Substitutions in a nanobody designed against a Bdellovibrio phosphodiesterase

The starting design was a 124-residue nanobody, modelled against a putative phosphodiesterase from Bdellovibrio. All structures and changes in binding described here were predicted by computation, and none was measured.

Target sequence: MMGHRGARDRAPENTLRSFEFALQSGVAAVEFDIHESRDGVWVVHHDDTLDRTTTSTGRVGACTWAELSQVRTNEGDSLPRLEQVLELFKRAPTQLQIEVKSPGNFRALADLLEKNFPAERLTVISFNHRWLREFRDHSSIKTTCLLFGLPLNPVQIMESAKAQGISLSVNWIDQQLVAECHAAGFSVTAWNANDEATYQKMKQLGVDCLGTDVPFTAASWV

Starting design: EVQLVESGGGLVQPGGSLRLSCAASGFVFSRVNMGWFRQAPGQEREFVALISDSGSSTDYSDSAKGRFTISRDNAKNTVYLQMNSLKPEDTGVYFCAANLTPSVIVFEGAFTYWGQGTQVTVSS

Backbone model:
Amino acid sequence: MMGHRGARDRAPENTLRSFEFALQSGVAAVEFDIHESRDGVWVVHHDDTLDRTTTSTGRVGACTWAELSQVRTNEGDSLPRLEQVLELFKRAPTQLQIEVKSPGNFRALADLLEKNFPAERLTVISFNHRWLREFRDHSSIKTTCLLFGLPLNPVQIMESAKAQGISLSVNWIDQQLVAECHAAGFSVTAWNANDEATYQKMKQLGVDCLGTDVPFTAASWV
Amino acid sequence: EVQLVESGGGLVQPGGSLRLSCAASGFVFSRVNMGWFRQAPGQEREFVALISDSGSSTDYSDSAKGRFTISRDNAKNTVYLQMNSLKPEDTGVYFCAANLTPSVIVFEGAFTYWGQGTQVTVSS
Repeated sequence: MMGHRGARDRAPENTLRSFEFALQSGVAAVEFDIHESRDGVWVVHHDDTLDRTTTSTGRVGACTWAELSQVRTNEGDSLPRLEQVLELFKRAPTQLQIEVKSPGNFRALADLLEKNFPAERLTVISFNHRWLREFRDHSSIKTTCLLFGLPLNPVQIMESAKAQGISLSVNWIDQQLVAECHAAGFSVTAWNANDEATYQKMKQLGVDCLGTDVPFTAASWV
Repeated sequence: EVQLVESGGGLVQPGGSLRLSCAASGFVFSRVNMGWFRQAPGQEREFVALISDSGSSTDYSDSAKGRFTISRDNAKNTVYLQMNSLKPEDTGVYFCAANLTPSVIVFEGAFTYWGQGTQVTVSS
């Protein structure tokens, strides 16, 4: 199981507190979202803007880190820097899926990740497959293509992006998709299993990684 | 259809060596992480060794470290386990397994495909 933005049923999404709860739940993996600030700092946050989950407004990419360091979630948590999340998980066995939500300096991102964390425990993911292809020019860290919908040719999508996996909603994944990806040696990730019936269906299909918003509850299904 | 076929098991005296092979077919082998597990009678399968798709990264159980070496030949679609300094407690059925998780996870539930196993017996 993979904790989506940490343990967002226990603490605000994409915060150190949420990641600490995810670690306590015993999940094998955690997913979180990153944006590059105006001055080149990778910050953990989901939306392009601050409005939904913080007491501030405006675009993340228009702010410097100095400005973002003052931002607080509605419950008072700070926005983490990428390095803080890497340090939190460094001594645990937990795998990280890192979703890139903005353009940025992908060479600097690759260097930061490889310097601070075991590459074999990382996967970089995005809905923007051009960013994944560019990231791969600078790194051997594995990547996964996020998609909405069920593609006719998933293997071609992954090969074109130089990716090693595909990630889809639980609503779209079927046995044929899994079999095609596996025959080509590619992984399948599904999101999100928030009840046991969905968990059992995805397990039956043979998906390789399964995201959840409820990691403590999901522990009872395993 | 994914198939994993182990070979090279047998009877060996304590202190001896064996080399296990696993021939893989039905998938693009060079993209898939591979591992070895073993099972003694009446016990659960336990992790022995893992090798990444490129062969650049390996992992071993505490009991295998220093005695066993996992390797792969992507041109031959084969993974190997070189077992040296064998002990009676190494006795069991050895399984080859394929791991397609996005990043490498070493526990049994992360391996999707399994071979039928090959018997290794270490006794005087």

Residues are numbered sequentially along each chain, with no antibody numbering scheme. The nanobody sat with CDR1 against target residues A183 to F186, where a helix runs into a loop. Binder R31 formed a salt bridge with target E159, and binder D53 in CDR2 formed another with target K142. CDR3 stretched from target H182 and D208 across to Q95 and E120. Each step was made on the best design so far and compared with it.

1. S103T added a methyl group to a CDR3 serine that hydrogen-bonded to target Q95 and rested against R121. Predicted binding dropped sharply, and the serine stayed. The variant could not be placed on the target with confidence. A branched side chain may have been hard to fit into the loop as it then stood.

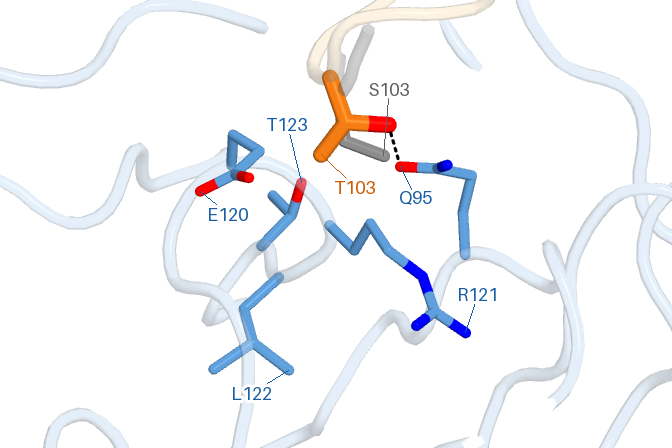
S103T near target Q95, E120 and R121, with the old side chain in gray, the new one in orange and target residues in blue. Only one of the repeated predictions is pictured each time, with dashes for its possible hydrogen bonds; a bond that most other predictions lack is treated as absent in the text.

2. Y113W enlarged a CDR3 tyrosine that both lay against target H182 and hydrogen-bonded to it. In the model this was a strongly affinity-reducing change, and it was dropped. No reliable pose emerged, but tryptophan is bulkier and lacks the hydroxyl, so it probably could not reproduce the pairing with the histidine.

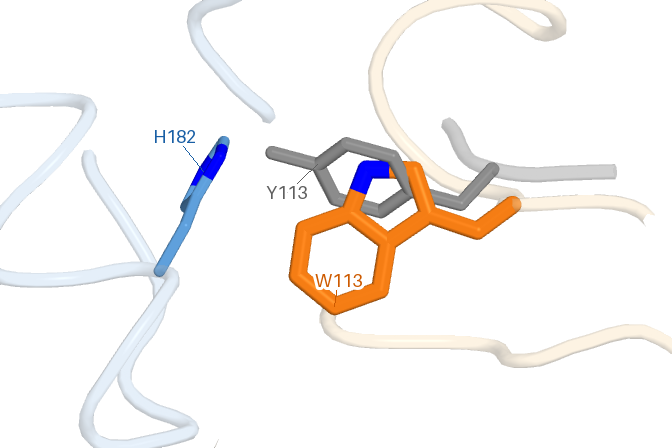
Y113W beside target H182.

3. V28M lengthened a CDR1 valine that touched target A184 and shared a backbone hydrogen bond with A183. The variant was predicted to be the weaker binder, so valine remained. Methionine kept both interactions, and the contacts therefore do not explain the loss.

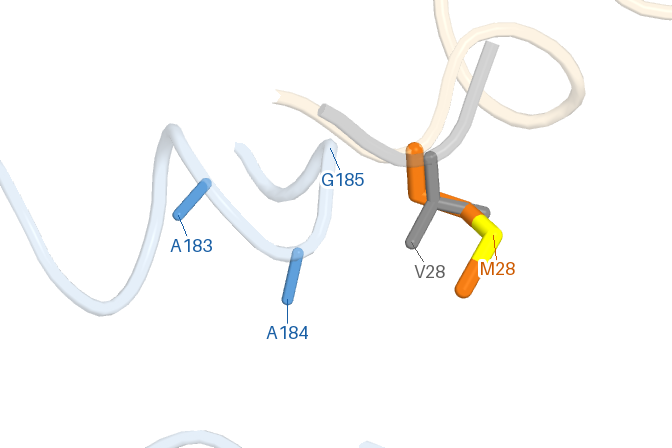
V28M with target A183, A184 and G185.

4. T101D put a negative charge on a CDR3 residue that only grazed target S187 and D208. The computed effect was highly unfavorable, and the substitution was set aside. There was no trustworthy structure to inspect, though repulsion between the new aspartate and target D208 is a plausible cause.

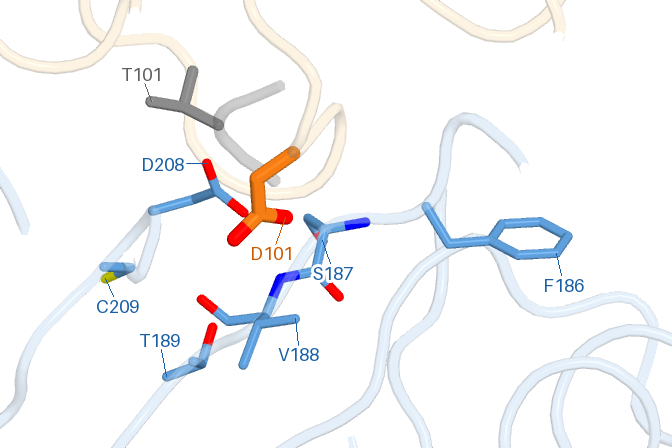
T101D laid onto the earlier design's pose, near target S187, T189 and D208.

5. V28W placed a large aromatic ring where the binder's valine met target A183 and A184. The calculation suggested much poorer binding, and valine was again retained. The variant's position on the target was uncertain. Tryptophan may be too bulky for a spot where the two backbones come close enough to hydrogen-bond.

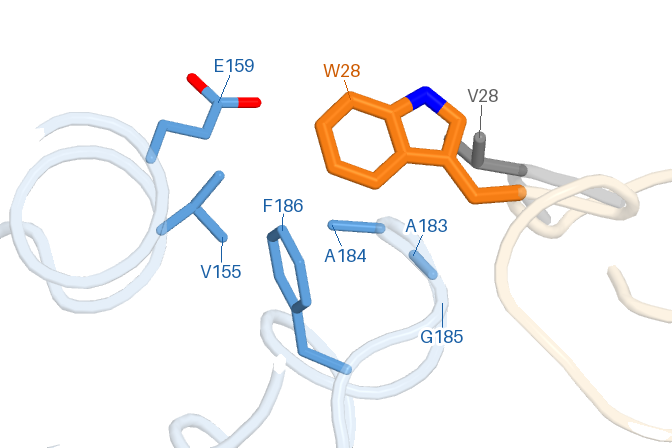
V28W laid onto the earlier design's pose, near target E159, A183 and A184.

6. L100R, P102Y and S103T changed CDR3 together. The leucine had leaned on target H182 and G185, the proline on T123 and S187, and the serine had contacted Q95 and R121. Predicted affinity decreased greatly, leaving the starting design in place. No dependable pose was found, and the blame cannot be divided. S103T had already been costly alone, while adding a charge at a packed position or removing a loop-stiffening proline could also have hurt.

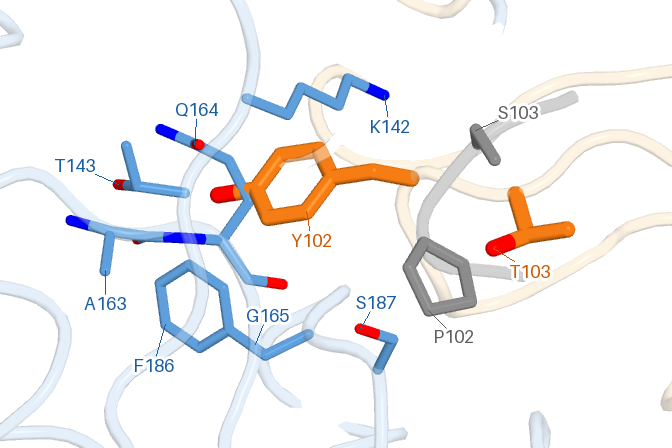
S103T and P102Y laid onto the earlier design's pose, with target K142, F186 and S187.

7. F107L trimmed a CDR3 phenylalanine that had no consistent contact with the target. Modelled binding rose, and this became the best design so far. The leucine just brushed target A28, and binder I105 now settled against that alanine too. The smaller side chain may have let this part of the loop sit closer.

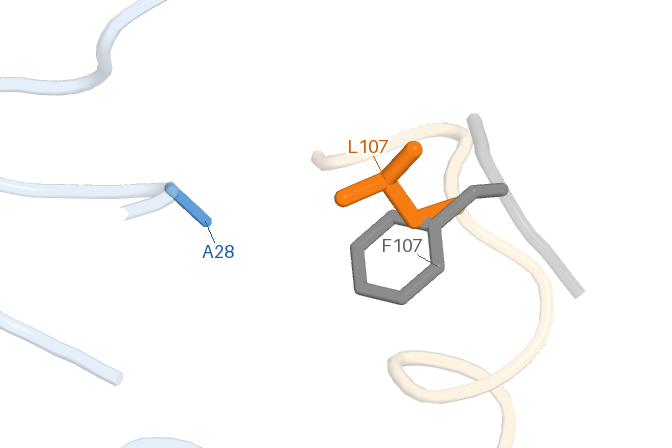
F107L beside target A28.

8. F27P, D53S and S57T altered CDR1 and CDR2. Binder F27 had rested on target A183, D53 had paired with target K142, and S57 had no lasting contact. The combination was predicted to reduce affinity severely and was discarded. The complex could not be modelled with confidence. Losing the aromatic ring or the salt bridge could account for this, but neither change was tested alone.

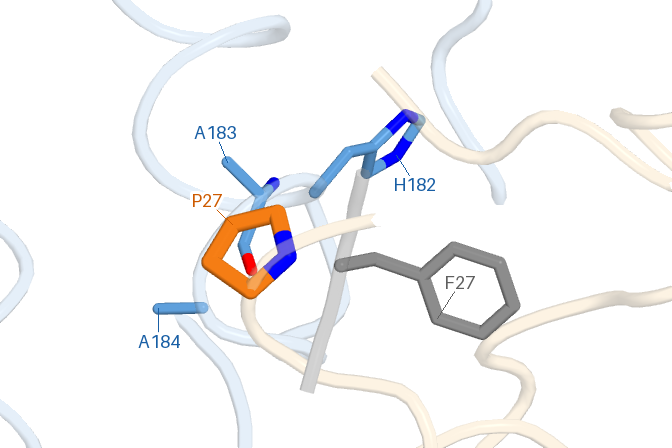
F27P laid onto the earlier design's pose, near target H182, A183 and A184.

9. V28M, V104S and T112Q came as a set. Binder V28 had contacted target A183 and A184, the V104 backbone had hydrogen-bonded to target Q95 and E120, and T112 to target D208. This variant was computed to be a far weaker binder and was not kept. It had no well-defined pose. V28M alone had done less harm, which suggests that the other substitutions, or the combination, added to the cost.

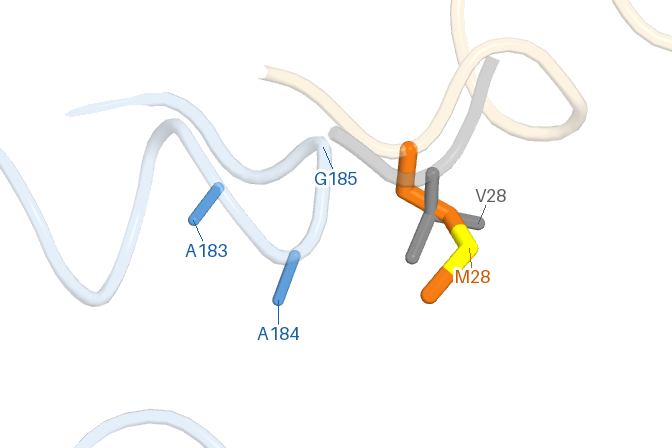
V28M near target A183, A184 and G185.

10. R31Y replaced the CDR1 arginine that formed a salt bridge with target E159, hydrogen-bonded to the A184 backbone and lay along G185 and F186. The prediction was strongly unfavorable, so arginine stayed. Although the new contacts could not be established, a neutral tyrosine cannot form the salt bridge, and that probably contributed.

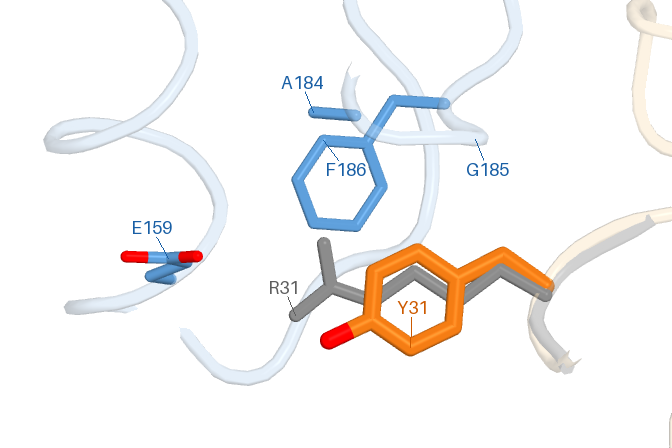
R31Y laid onto the earlier design's pose, with target E159, A184, G185 and F186.

11. Y113A removed the ring and hydroxyl of the tyrosine that engaged target H182. Modelling pointed to much poorer binding, and the substitution was rejected. No convincing pose remained. Since both a larger and a smaller residue fared badly, this position appears to need tyrosine's particular mix of shape and hydrogen bonding.

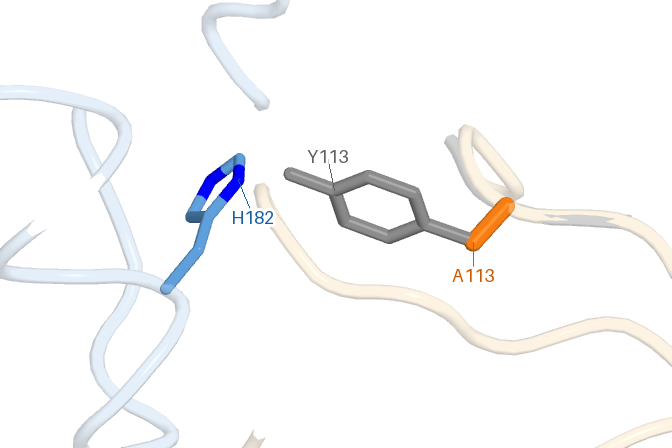
Y113A laid onto the earlier design's pose, beside target H182.

12. L100F put an aromatic ring in place of the CDR3 leucine that sat against target H182 and G185. Expected affinity increased, and F100 was carried forward alongside L107. The phenylalanine kept both contacts and also reached target D208, although binder P102 lost its contact with target S187. The broad, flat ring probably covered this patch more fully.

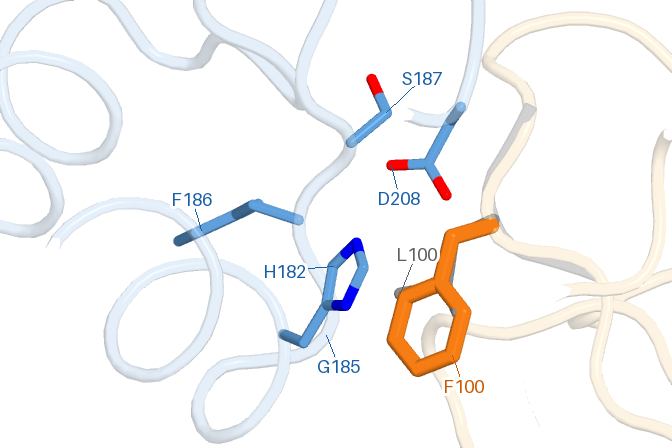
L100F among target H182, G185, S187 and D208.

13. V28L made a modest extension to the valine beside target A183 and A184. Predicted binding stayed about level, so the best design so far kept valine. Leucine preserved the local interactions. Elsewhere, binder P102 gained contacts with target K142 and S187, and L107 pressed more closely on target A28, without any clear benefit.

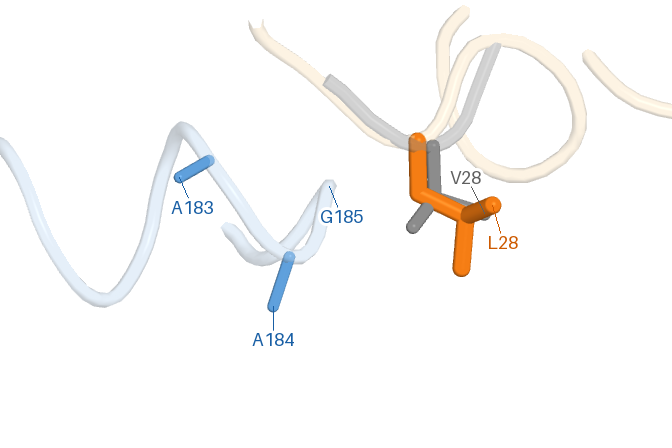
V28L with target A183, A184 and G185.

14. S103T, V104M and L107K reworked CDR3. The serine had contacted target Q95 and R121, the valine backbone had hydrogen-bonded to Q95 and E120, and the leucine had skimmed A28. Together they were predicted to enhance affinity, and all three were kept. T103 retained the hydrogen bond to Q95 and nestled against Q95, E120, R121 and L122. M104 lost the bond to Q95 but kept the one to E120 and also lay against that residue. K107 hydrogen-bonded to the backbone of target G26, and binder P102 gained contact with target K142. No single substitution can take the credit. Given its poor showing alone, T103 may have been accommodated, or simply outweighed, by the other changes in the loop.

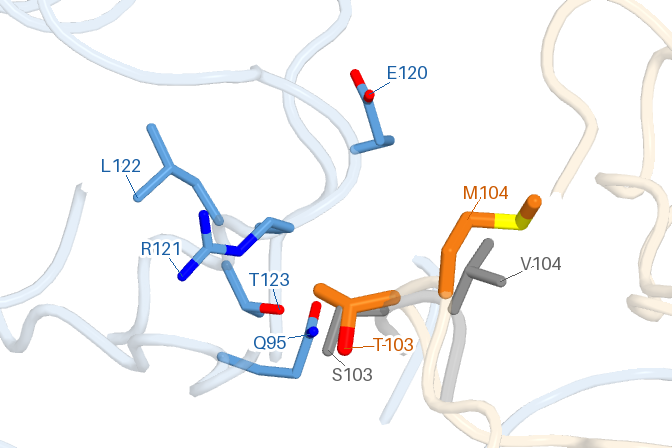
S103T and V104M with target Q95, E120, R121 and L122.

15. M104N put a shorter, polar side chain on the residue that lay against target E120 and bonded to its backbone. Computed affinity decreased, and methionine stayed. Asparagine made the same kinds of contact, so these offer no explanation, though a preference for a nonpolar side chain is possible.

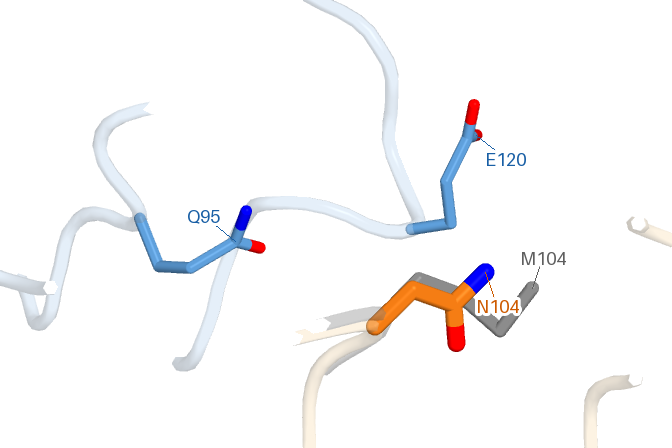
M104N near target Q95 and E120.

The best design overall came from step 14 and differed from the start by L100F, S103T, V104M and F107K. It was predicted to bind far better than the starting design, with a confidently modelled interface.

Final design: EVQLVESGGGLVQPGGSLRLSCAASGFVFSRVNMGWFRQAPGQEREFVALISDSGSSTDYSDSAKGRFTISRDNAKNTVYLQMNSLKPEDTGVYFCAANFTPTMIVKEGAFTYWGQGTQVTVSS

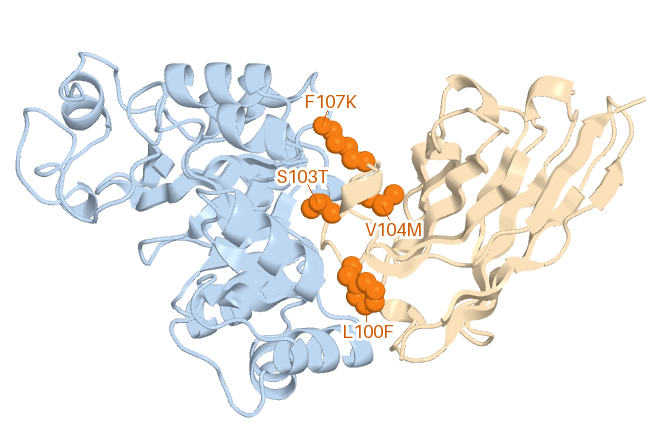
The whole final complex, with the target in pale blue, the binder in pale orange and the side chains that differ from the start as orange spheres.

For this target, the predictions favored a binder that holds the stretch from H182 to F186 with both CDR1 and CDR3. On the binder, that meant arginine at 31 to pair with target E159, tyrosine at 113 against target H182, and phenylalanine at 100 reaching from H182 to D208. Position 28 did best with valine or leucine. Binder F27, D53, P102 and T112 also supplied contacts, but they were changed only in groups, so their individual importance is less certain.

Toward target Q95, E120 and G26, the predictions favored binder T103, M104 and K107 as a set: a small hydroxyl-bearing residue, a flexible nonpolar one and a long hydrogen-bond donor. They argued against methionine and especially tryptophan at 28, aspartate at 101 near target D208, asparagine at 104, and threonine at 103 in an otherwise unchanged loop.